Reshaping a nanobody against a bacterial single-stranded DNA-binding protein

The target, a bacterial single-stranded DNA-binding protein: MLNKVIIMGRITADPELKKTASDKELTSFSVAVDQPPRNGEKKADFFRCTAWGNTAGFISKYFKKGAMILLEGSMHNDDYTDDKGVKHDGMTMTVTSASFTGERKEDASSEV

The starting binder, a nanobody: QVQLVESGGGLVQAGDSLRLSCAASGRTGRIIVTGWFRQAPGKERERVASIIRAIGDTDYADSVKGRFTISRDNAKRTLYLQMNTLKPEDTAVYYCAAQNSSFRVYWGQGTQVTVSS

The two are predicted to dock like this:
Amino acid sequence: MLNKVIIMGRITADPELKKTASDKELTSFSVAVDQPPRNGEKKADFFRCTAWGNTAGFISKYFKKGAMILLEGSMHNDDYTDDKGVKHDGMTMTVTSASFTGERKEDASSEV
Amino acid sequence: QVQLVESGGGLVQAGDSLRLSCAASGRTGRIIVTGWFRQAPGKERERVASIIRAIGDTDYADSVKGRFTISRDNAKRTLYLQMNTLKPEDTAVYYCAAQNSSFRVYWGQGTQVTVSS
């Protein structure tokens, strides 16, 4: 069985490093991946990503909102029912590798 | 409205096994990590074992590695702890916990495990 995802895109908000009650480090963030233009229309796909441990530390330390990032990992179902009884269908990428893309950091950090 | 209820605790002798269960009810939101904690008299609560919900990776405290096994049944919303080769040092109140994506933690009320020599 193979479950491998590779994406390159821009982080939509600063990744924060957090700890669980079990003392595991994680960071969760979204990545926007531009689609090829169709009929002059531009769209992006948004991917929810979670990284754990050392990968979480690396991402949260070196990448900010707007930064280009290259991610490798796997995609998992992440469906749940919230506290209001509403069902949410979704998928989350578990990141196992994150890489710089060669883009200058100044170009990626255009906000406060 | 959220309830975590532990069961399976008791008094056993060193070398015995026990299996703890934790049944979840209520609407927890998106759970990211579940696990077992324990607190012995006069000590701080400590992590025993945990599972990352999405990928199933497990982690154990060094003191229980090789003796304890965490597992789950998602359909039953139940978390298990198989405790083998129990030692007097394992005597504690055992708590199950579930943490959602908003980092809210739900705790059970605990089940006592007592291991006599």
């Amino acid at each position: 069985m193979l479950n491998k995802v590779i994406i390159m895109g821009r982080i939509t908000a600063d990744p924060e490093l957090k700890k669980t009650a079990s003392d595991k480090e994680l960071t969760s963030f979204s990545v926007a991946v531009d689609q090829p233009p169709r009929n002059g229309e531009k769209k992006a796909d948004f991917f929810r990503c979670t990284a754990w441990g050392n990968t979480a530390g690396f991402i949260s330390k070196y990448f900010k909102k707007g930064a280009m990032i290259l991610l490798e990992g796997s995609m998992h179902n992440d469906d749940y029912t919230d506290d209001k009884g509403v069902k949410h269908d979704g998928m989350t990428m578990t990141v196992t590798s994150a890489s710089f893309t060669g883009e200058r950091k100044e170009d990626a950090s255009s906000e406060v | 409205q959220v309830q975590l209820v532990e069961s399976g605790g008791g008094l056993v002798q060193a070398g015995d096994s026990l299996r703890l269960s934790c049944a979840a009810s209520g609407r927890t939101g998106r759970i990211i990590v579940t696990g077992w904690f324990r607190q012995a008299p006069g000590k701080e609560r400590e992590r025993v074992a945990s599972i990352i919900r999405a990928i199933g990776d497990t982690d154990y405290a060094d003191s229980v590695k090789g003796r304890f096994t965490i597992s789950r049944d998602n359909a039953k919303r139940t978390l298990y702890l198989q405790m083998n080769t129990l030692k007097p040092e394992d005597t504690a109140v055992y708590y199950c916990a579930a943490q959602n994506s908003s980092f809210r933690v739900y705790w059970g009320q605990g089940t006592q495990v007592t291991v006599s020599s």

The site lies mostly on the target's beta strands. It takes in the stretch from Lys18 to Leu26, a surface carrying Trp52, His76 and Thr94, and an aspartate-rich segment from Asp78 to Gly85. The nanobody meets it with its CDR loops and a little framework, numbered sequentially along the chain.

Every structure and binding effect here is computed, with nothing measured. Each design makes one swap in the current lead, initially the starting binder, and is compared with that lead.

1. The first design puts methionine in place of Phe103, a CDR3 residue lying against the target's Lys18, Lys19, Thr20 and Leu26. The complex is predicted to be tighter, and this becomes the current lead. Methionine keeps the same partners, so its flexible, nonpolar chain may simply fit among them better than a rigid ring.

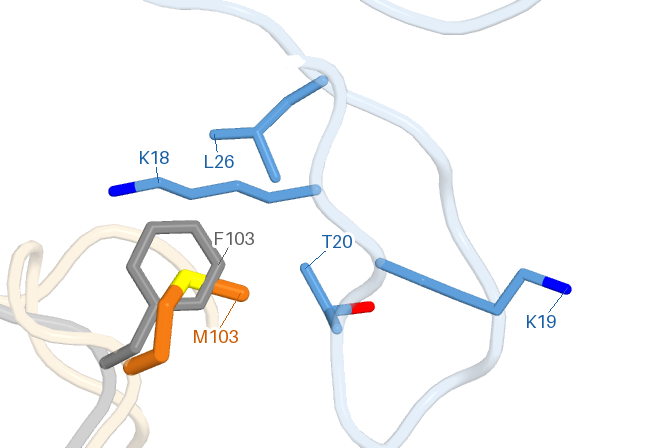
Methionine (orange) in place of Phe103 (gray), with target Lys18, Lys19, Thr20 and Leu26 (blue). These views use one predicted model apiece and draw its polar contacts as dashes; the text counts only contacts that most of the models share.

2. Next comes asparagine in place of Gln99, which reaches from CDR3 to touch target Thr20 and hydrogen bond to the backbone of Ala21. Make this swap and predicted binding goes down. Both interactions survive, so the contacts don't explain the loss, though the shorter side chain may reach them less comfortably.

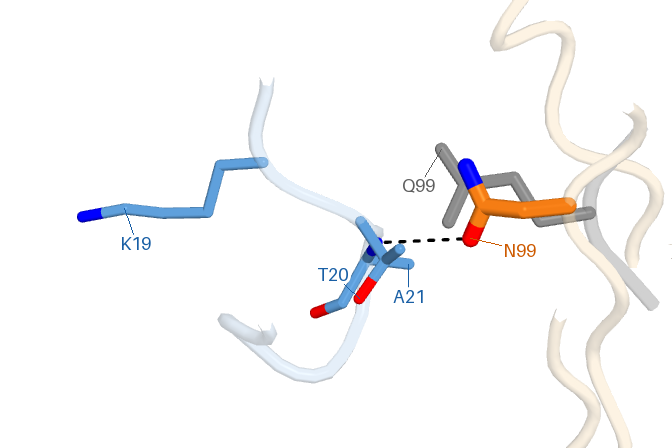
Asparagine in place of Gln99, with target Lys19, Thr20 and Ala21.

3. This design has glycine in place of Ser50, a CDR2 residue that only grazes target Ser22 and Lys24. With glycine there, the binder is expected to bind about as before, and the lead stands. Glycine makes no lasting contact, which suggests the serine hydroxyl contributes little.

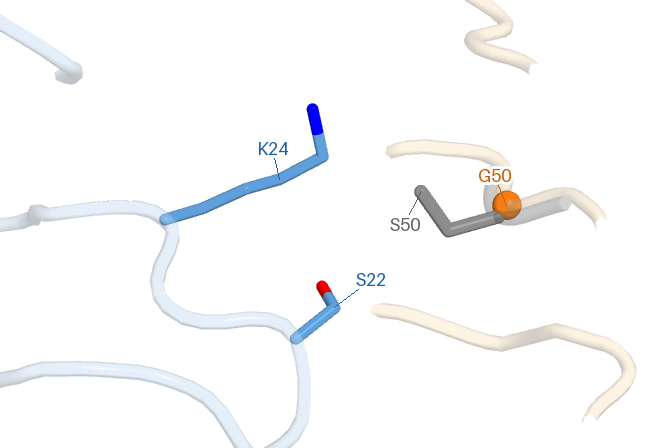
Glycine in place of Ser50, with target Ser22 and Lys24.

4. In CDR1, serine goes in place of Arg30, which forms a salt bridge with target Asp78 and rests against Tyr80 and the like-charged Arg48. The modelled complex is looser. Serine just brushes Asp78 and Asp79, and the binder's Arg27 loses its hydrogen bond to the target's Asp83 backbone. The salt bridge seems to be worth any repulsion from Arg48.

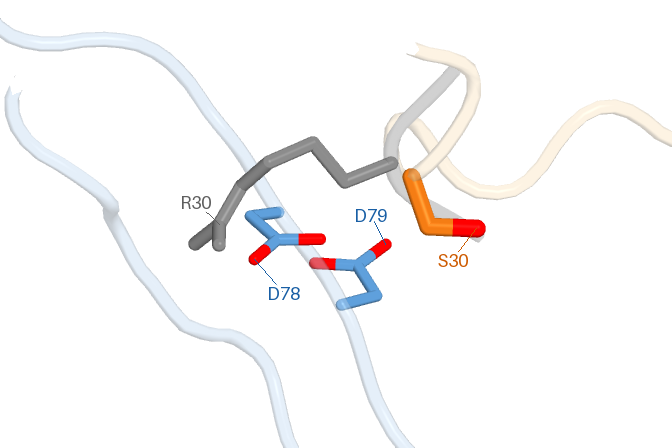
Serine in place of Arg30, with target Asp78 and Asp79 and the old binder laid onto the new pose.

5. Tyrosine in place of Arg30 trades the same salt-bridging residue for a large, neutral ring. Predicted binding drops. Tyrosine hydrogen bonds to target His76 and touches Asp78, but the binder's Ile55 comes away from His76 and Thr94, and Arg27 again loses its hydrogen bond. Bulk apparently cannot stand in for charge here.

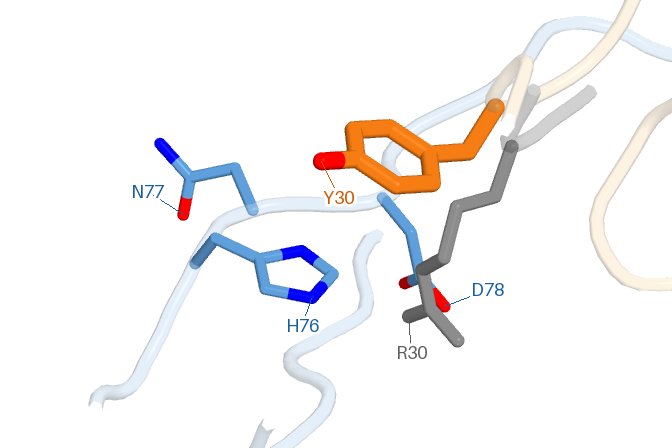
Tyrosine in place of Arg30, with target His76, Asn77 and Asp78 and the old binder laid onto the new pose.

6. Now glutamine goes in place of Ile52, a CDR2 residue nestled against the target's Lys24 and Trp52. This variant is expected to bind more loosely. Glutamine holds on to the tryptophan but not the lysine, and the binder's Val33 loses touch with that ring. A polar amide is probably a poorer partner for it than a hydrocarbon.

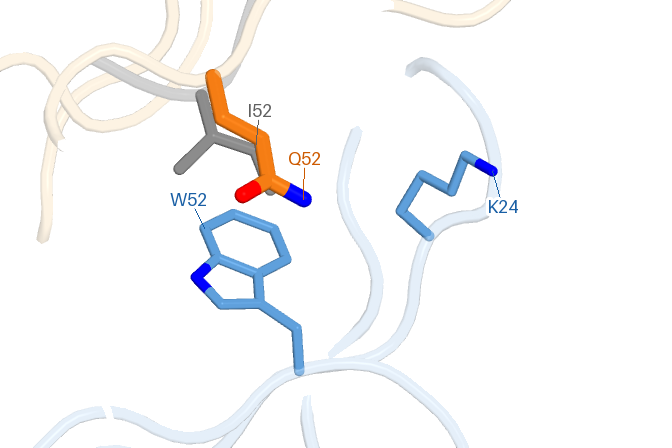
Glutamine in place of Ile52, with target Lys24 and Trp52.

7. This design puts leucine in place of Ile55, the CDR2 residue covering target His76 and Thr94. The complex is likely looser than the current lead's. Leucine keeps Thr94 but trades His76 for Trp52, while the binder's Ile52 leaves target Lys24. The two side chains are isomers, so where the chain branches seems to matter.

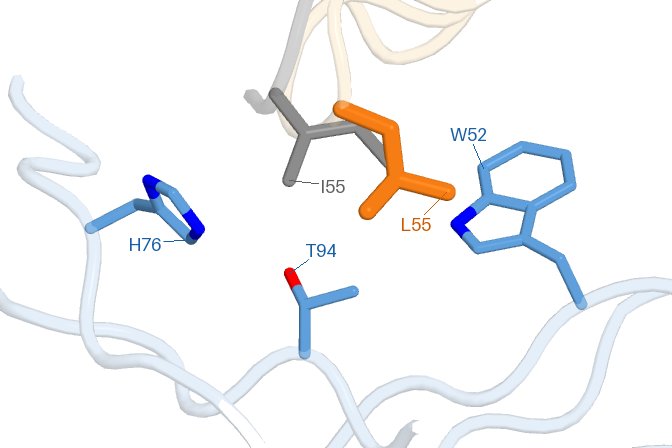
Leucine in place of Ile55, with target Trp52, His76 and Thr94.

8. Proline in place of Ile52 changes the contact with target Lys24 and Trp52 in another way. Predicted binding falls sharply. Proline reaches only the tryptophan, and the binder's Met103 slips off target Thr20. With its constrained backbone and no amide hydrogen, proline may distort CDR2.

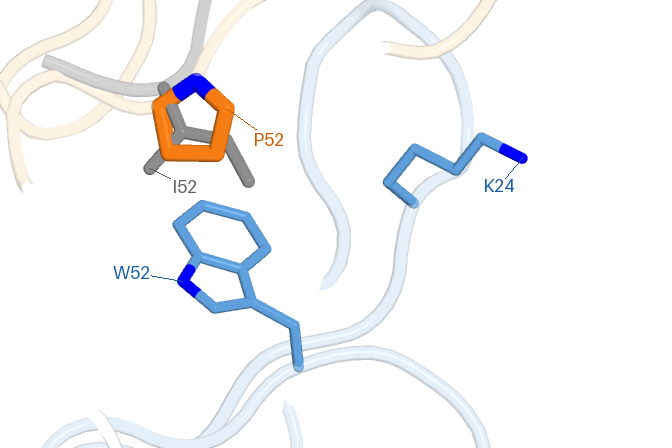
Proline in place of Ile52, with target Lys24 and Trp52.

9. Next is tryptophan in place of Arg53, a CDR2 residue in glancing contact with target Asp79. The binder is expected to hold on much as before, so the lead stays. The big ring finds no steady partner and probably sits off the interface.

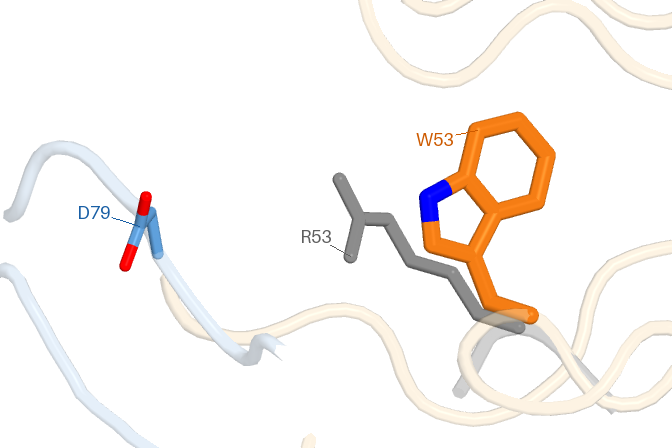
Tryptophan in place of Arg53, with target Asp79.

10. This design has leucine in place of Ile52, the neighbor of target Lys24 and Trp52. The modelled complex is about as tight as the current lead's, and the swap is not kept. Like glutamine and proline, leucine touches only the tryptophan, so losing Lys24 cannot by itself explain their results. A branched hydrocarbon may be what counts.

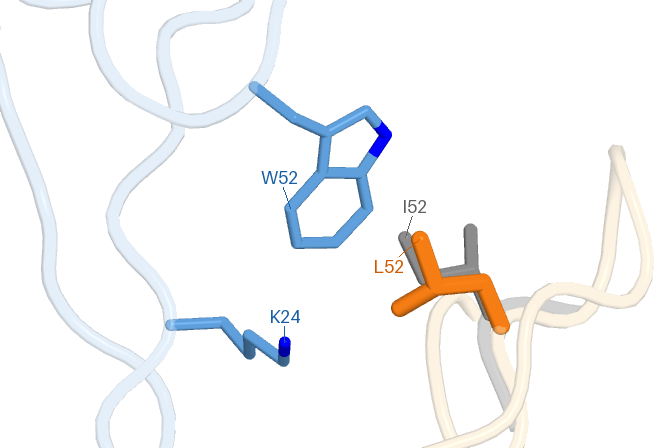
Leucine in place of Ile52, with target Lys24 and Trp52.

11. Alanine in place of Arg53 removes the long side chain that skims target Asp79. Predicted binding stays put, as does the lead. Alanine has no stable contact either, and with large and small replacements both tolerated, this position seems to do little in this lead.

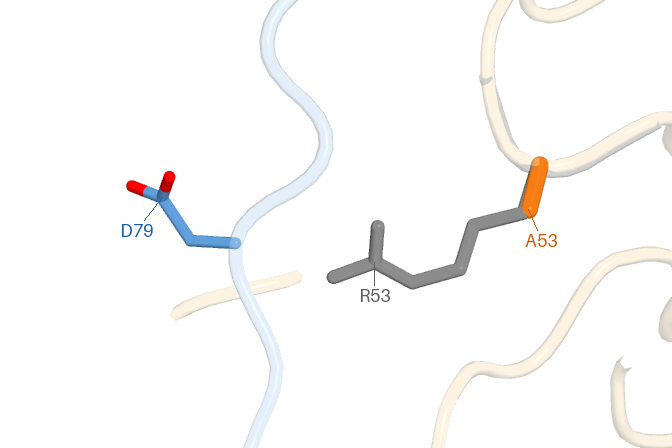
Alanine in place of Arg53, with target Asp79.

12. Next door in CDR2, histidine goes in place of Ala54, which hardly reaches target His76. This variant is expected to bind about as before and is not carried forward. Yet histidine meets the target's His76, Asp78 and Thr92, hydrogen bonding to Asp78 and the Asn77 backbone. The cost of burying a polar ring, or the contact lost between binder Val33 and target Trp52, may cancel those gains.

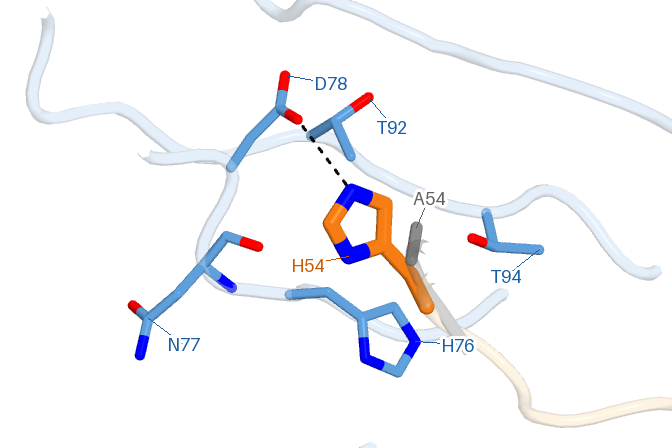
Histidine in place of Ala54, with target His76, Asn77, Asp78, Thr92 and Thr94.

13. Methionine in place of Ile52 sets an unbranched chain where isoleucine meets target Lys24 and Trp52. The complex is predicted to be far looser. Its contact changes match leucine's, so they don't explain the gap. Still, the result fits a position that prefers a branched shape over merely nonpolar character.

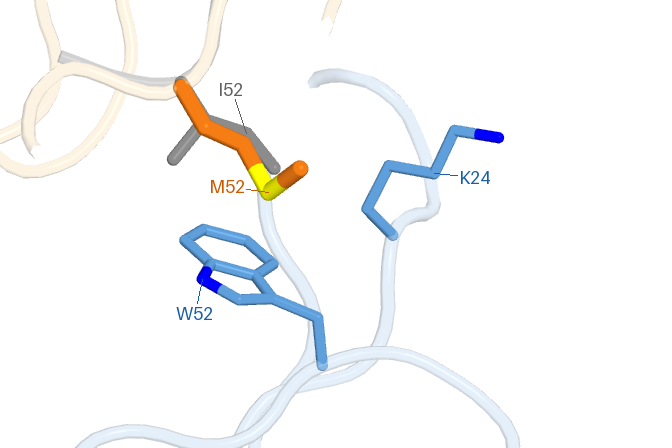
Methionine in place of Ile52, with target Lys24 and Trp52.

14. Back in CDR3, histidine goes in place of Met103, which lies against target Lys18, Lys19, Thr20 and Leu26. Predicted binding goes down steeply, and the binder cannot be placed reliably enough to read its contacts. A polar ring may be ill suited to a patch that accepts both phenylalanine and methionine.

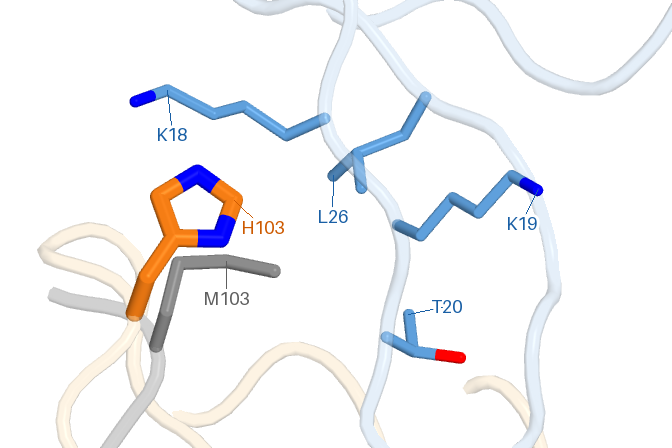
Histidine in place of Met103, with target Lys18, Lys19, Thr20 and Leu26.

15. This design puts isoleucine in place of Val33, a CDR1 residue touching target Trp52. The binder is expected to bind more tightly and becomes the current lead. Isoleucine keeps Trp52 and extends to the target's Thr20 and Lys24, though binder Ile52 lets go of that lysine. The extra carbon probably fills spare room while preserving valine's branching.

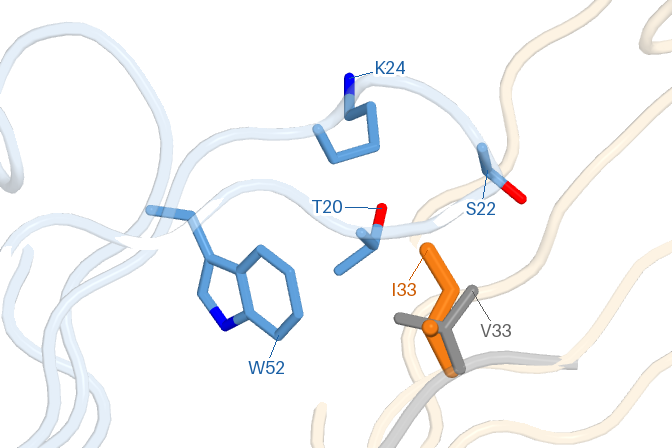
Isoleucine in place of Val33, with target Thr20, Ser22, Lys24 and Trp52.

16. Next comes glutamine in place of Ser50, now in faint contact with target Ser22. The modelled complex is looser. Glutamine gains a hydrogen bond to Ser22, but target Lys24 loses both its salt bridge with binder Asp59 and its contact with Ile33. A position that tolerates glycine may lack room for a long side chain.

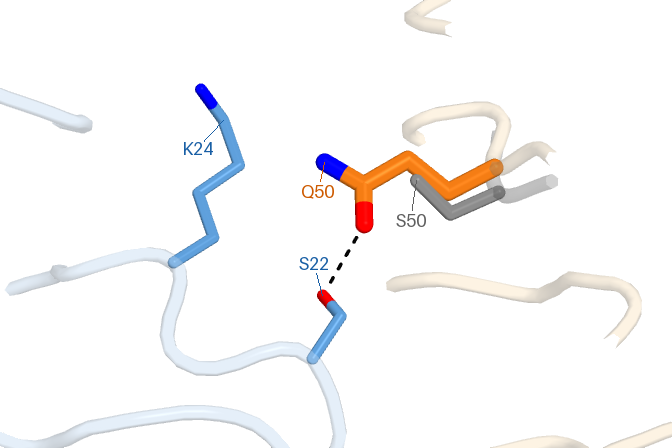
Glutamine in place of Ser50, with target Ser22 and Lys24.

17. Valine goes in place of Ala54, which in this lead touches target His76 and hydrogen bonds to it through the backbone. Predicted binding goes up, making this the current lead. Valine sits against His76 and Asp78, while binder Arg27 shifts from the target's Asp82 toward Lys84. Modest nonpolar bulk may fill this spot without the burial cost suspected for histidine.

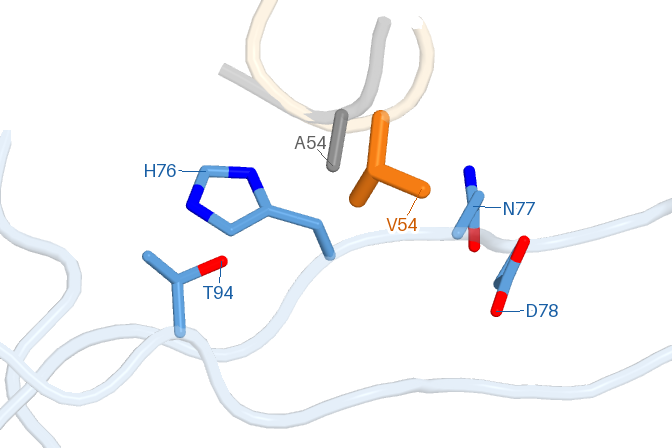
Valine in place of Ala54, with target His76, Asn77, Asp78 and Thr94.

18. Glycine in place of Arg30 removes the side chain that pairs with target Asp78 and leans on Tyr80. This variant is expected to bind far more loosely. Only a trace of the Tyr80 contact remains, binder Val54 loses target Asp78, and Arg27 leaves target Lys84 and Gly85. Added loop flexibility probably compounds the missing salt bridge.

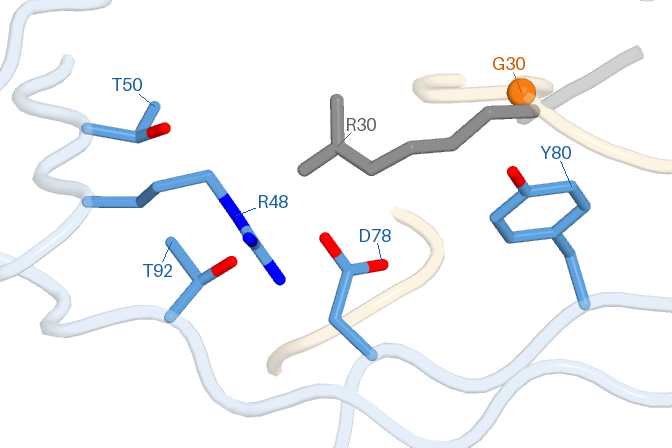
Glycine in place of Arg30, with target Arg48, Thr50, Asp78, Tyr80 and Thr92.

19. This design has isoleucine in place of Gly29, a CDR1 residue that skirts target Thr81, Asp82 and Asp83. The complex is likely looser than the current lead's. Isoleucine merely brushes Thr81, and binder Arg27 loses target Lys84. The loop may need a backbone shape that comes more easily to glycine.

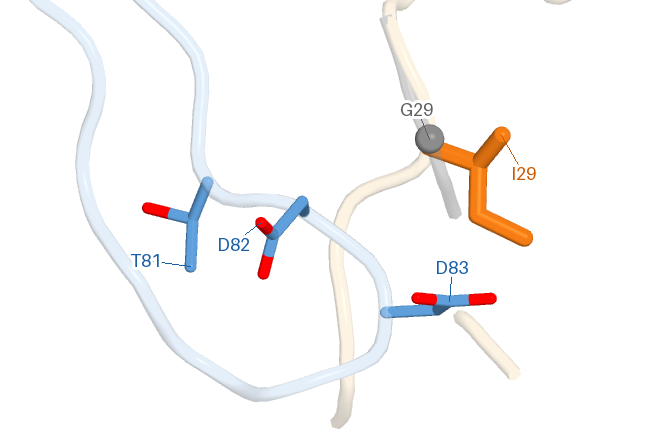
Isoleucine in place of Gly29, with target Thr81, Asp82 and Asp83.

The best design overall is number 17, which carries Met103, Ile33 and Val54. It is predicted to bind far better than the starting nanobody, with a confidently modelled interface.

Its sequence: QVQLVESGGGLVQAGDSLRLSCAASGRTGRIIITGWFRQAPGKERERVASIIRVIGDTDYADSVKGRFTISRDNAKRTLYLQMNTLKPEDTAVYYCAAQNSSMRVYWGQGTQVTVSS

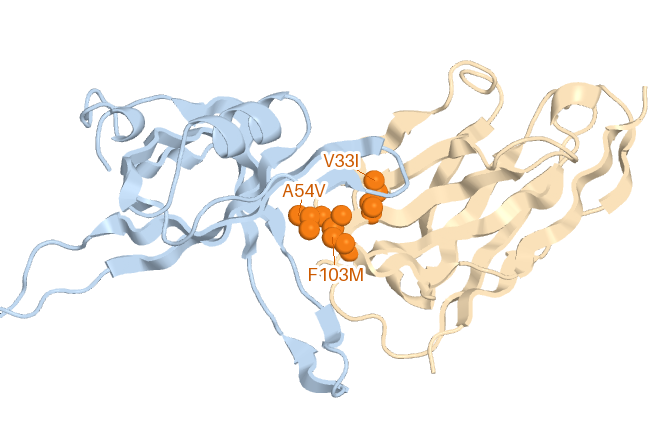
The final complex, with the target pale blue, the binder pale orange and the changed side chains as orange spheres.

So what does this target want? The predictions favor well-fitted nonpolar side chains along its strands: methionine at binder position 103 against target Lys18 and Thr20, and isoleucine at 33 against Thr20 and Lys24. In CDR2 they favor branched hydrocarbons, with isoleucine or leucine at 52 on the target's Trp52, valine at 54 by His76 and Asp78, and isoleucine at 55 over His76 and Thr94.

They also favor keeping the binder's Arg30 for its salt bridge to target Asp78, and Gln99 for its reach to the Ala21 backbone. Binder Asp59 pairs with target Lys24 and Arg27 meets the Asp83 to Gly85 turn, though neither is tested directly. Position 53 looks permissive in an earlier lead, but its arginine bridges to target Asp78 in the final model, so that freedom may not carry over.

The swaps to avoid, by these predictions, are long or bulky side chains at 29 and 50, histidine at 103, and glutamine, proline or methionine at 52. An added hydrogen bond is no guarantee of progress either, since every predicted gain here comes from a small adjustment in nonpolar shape.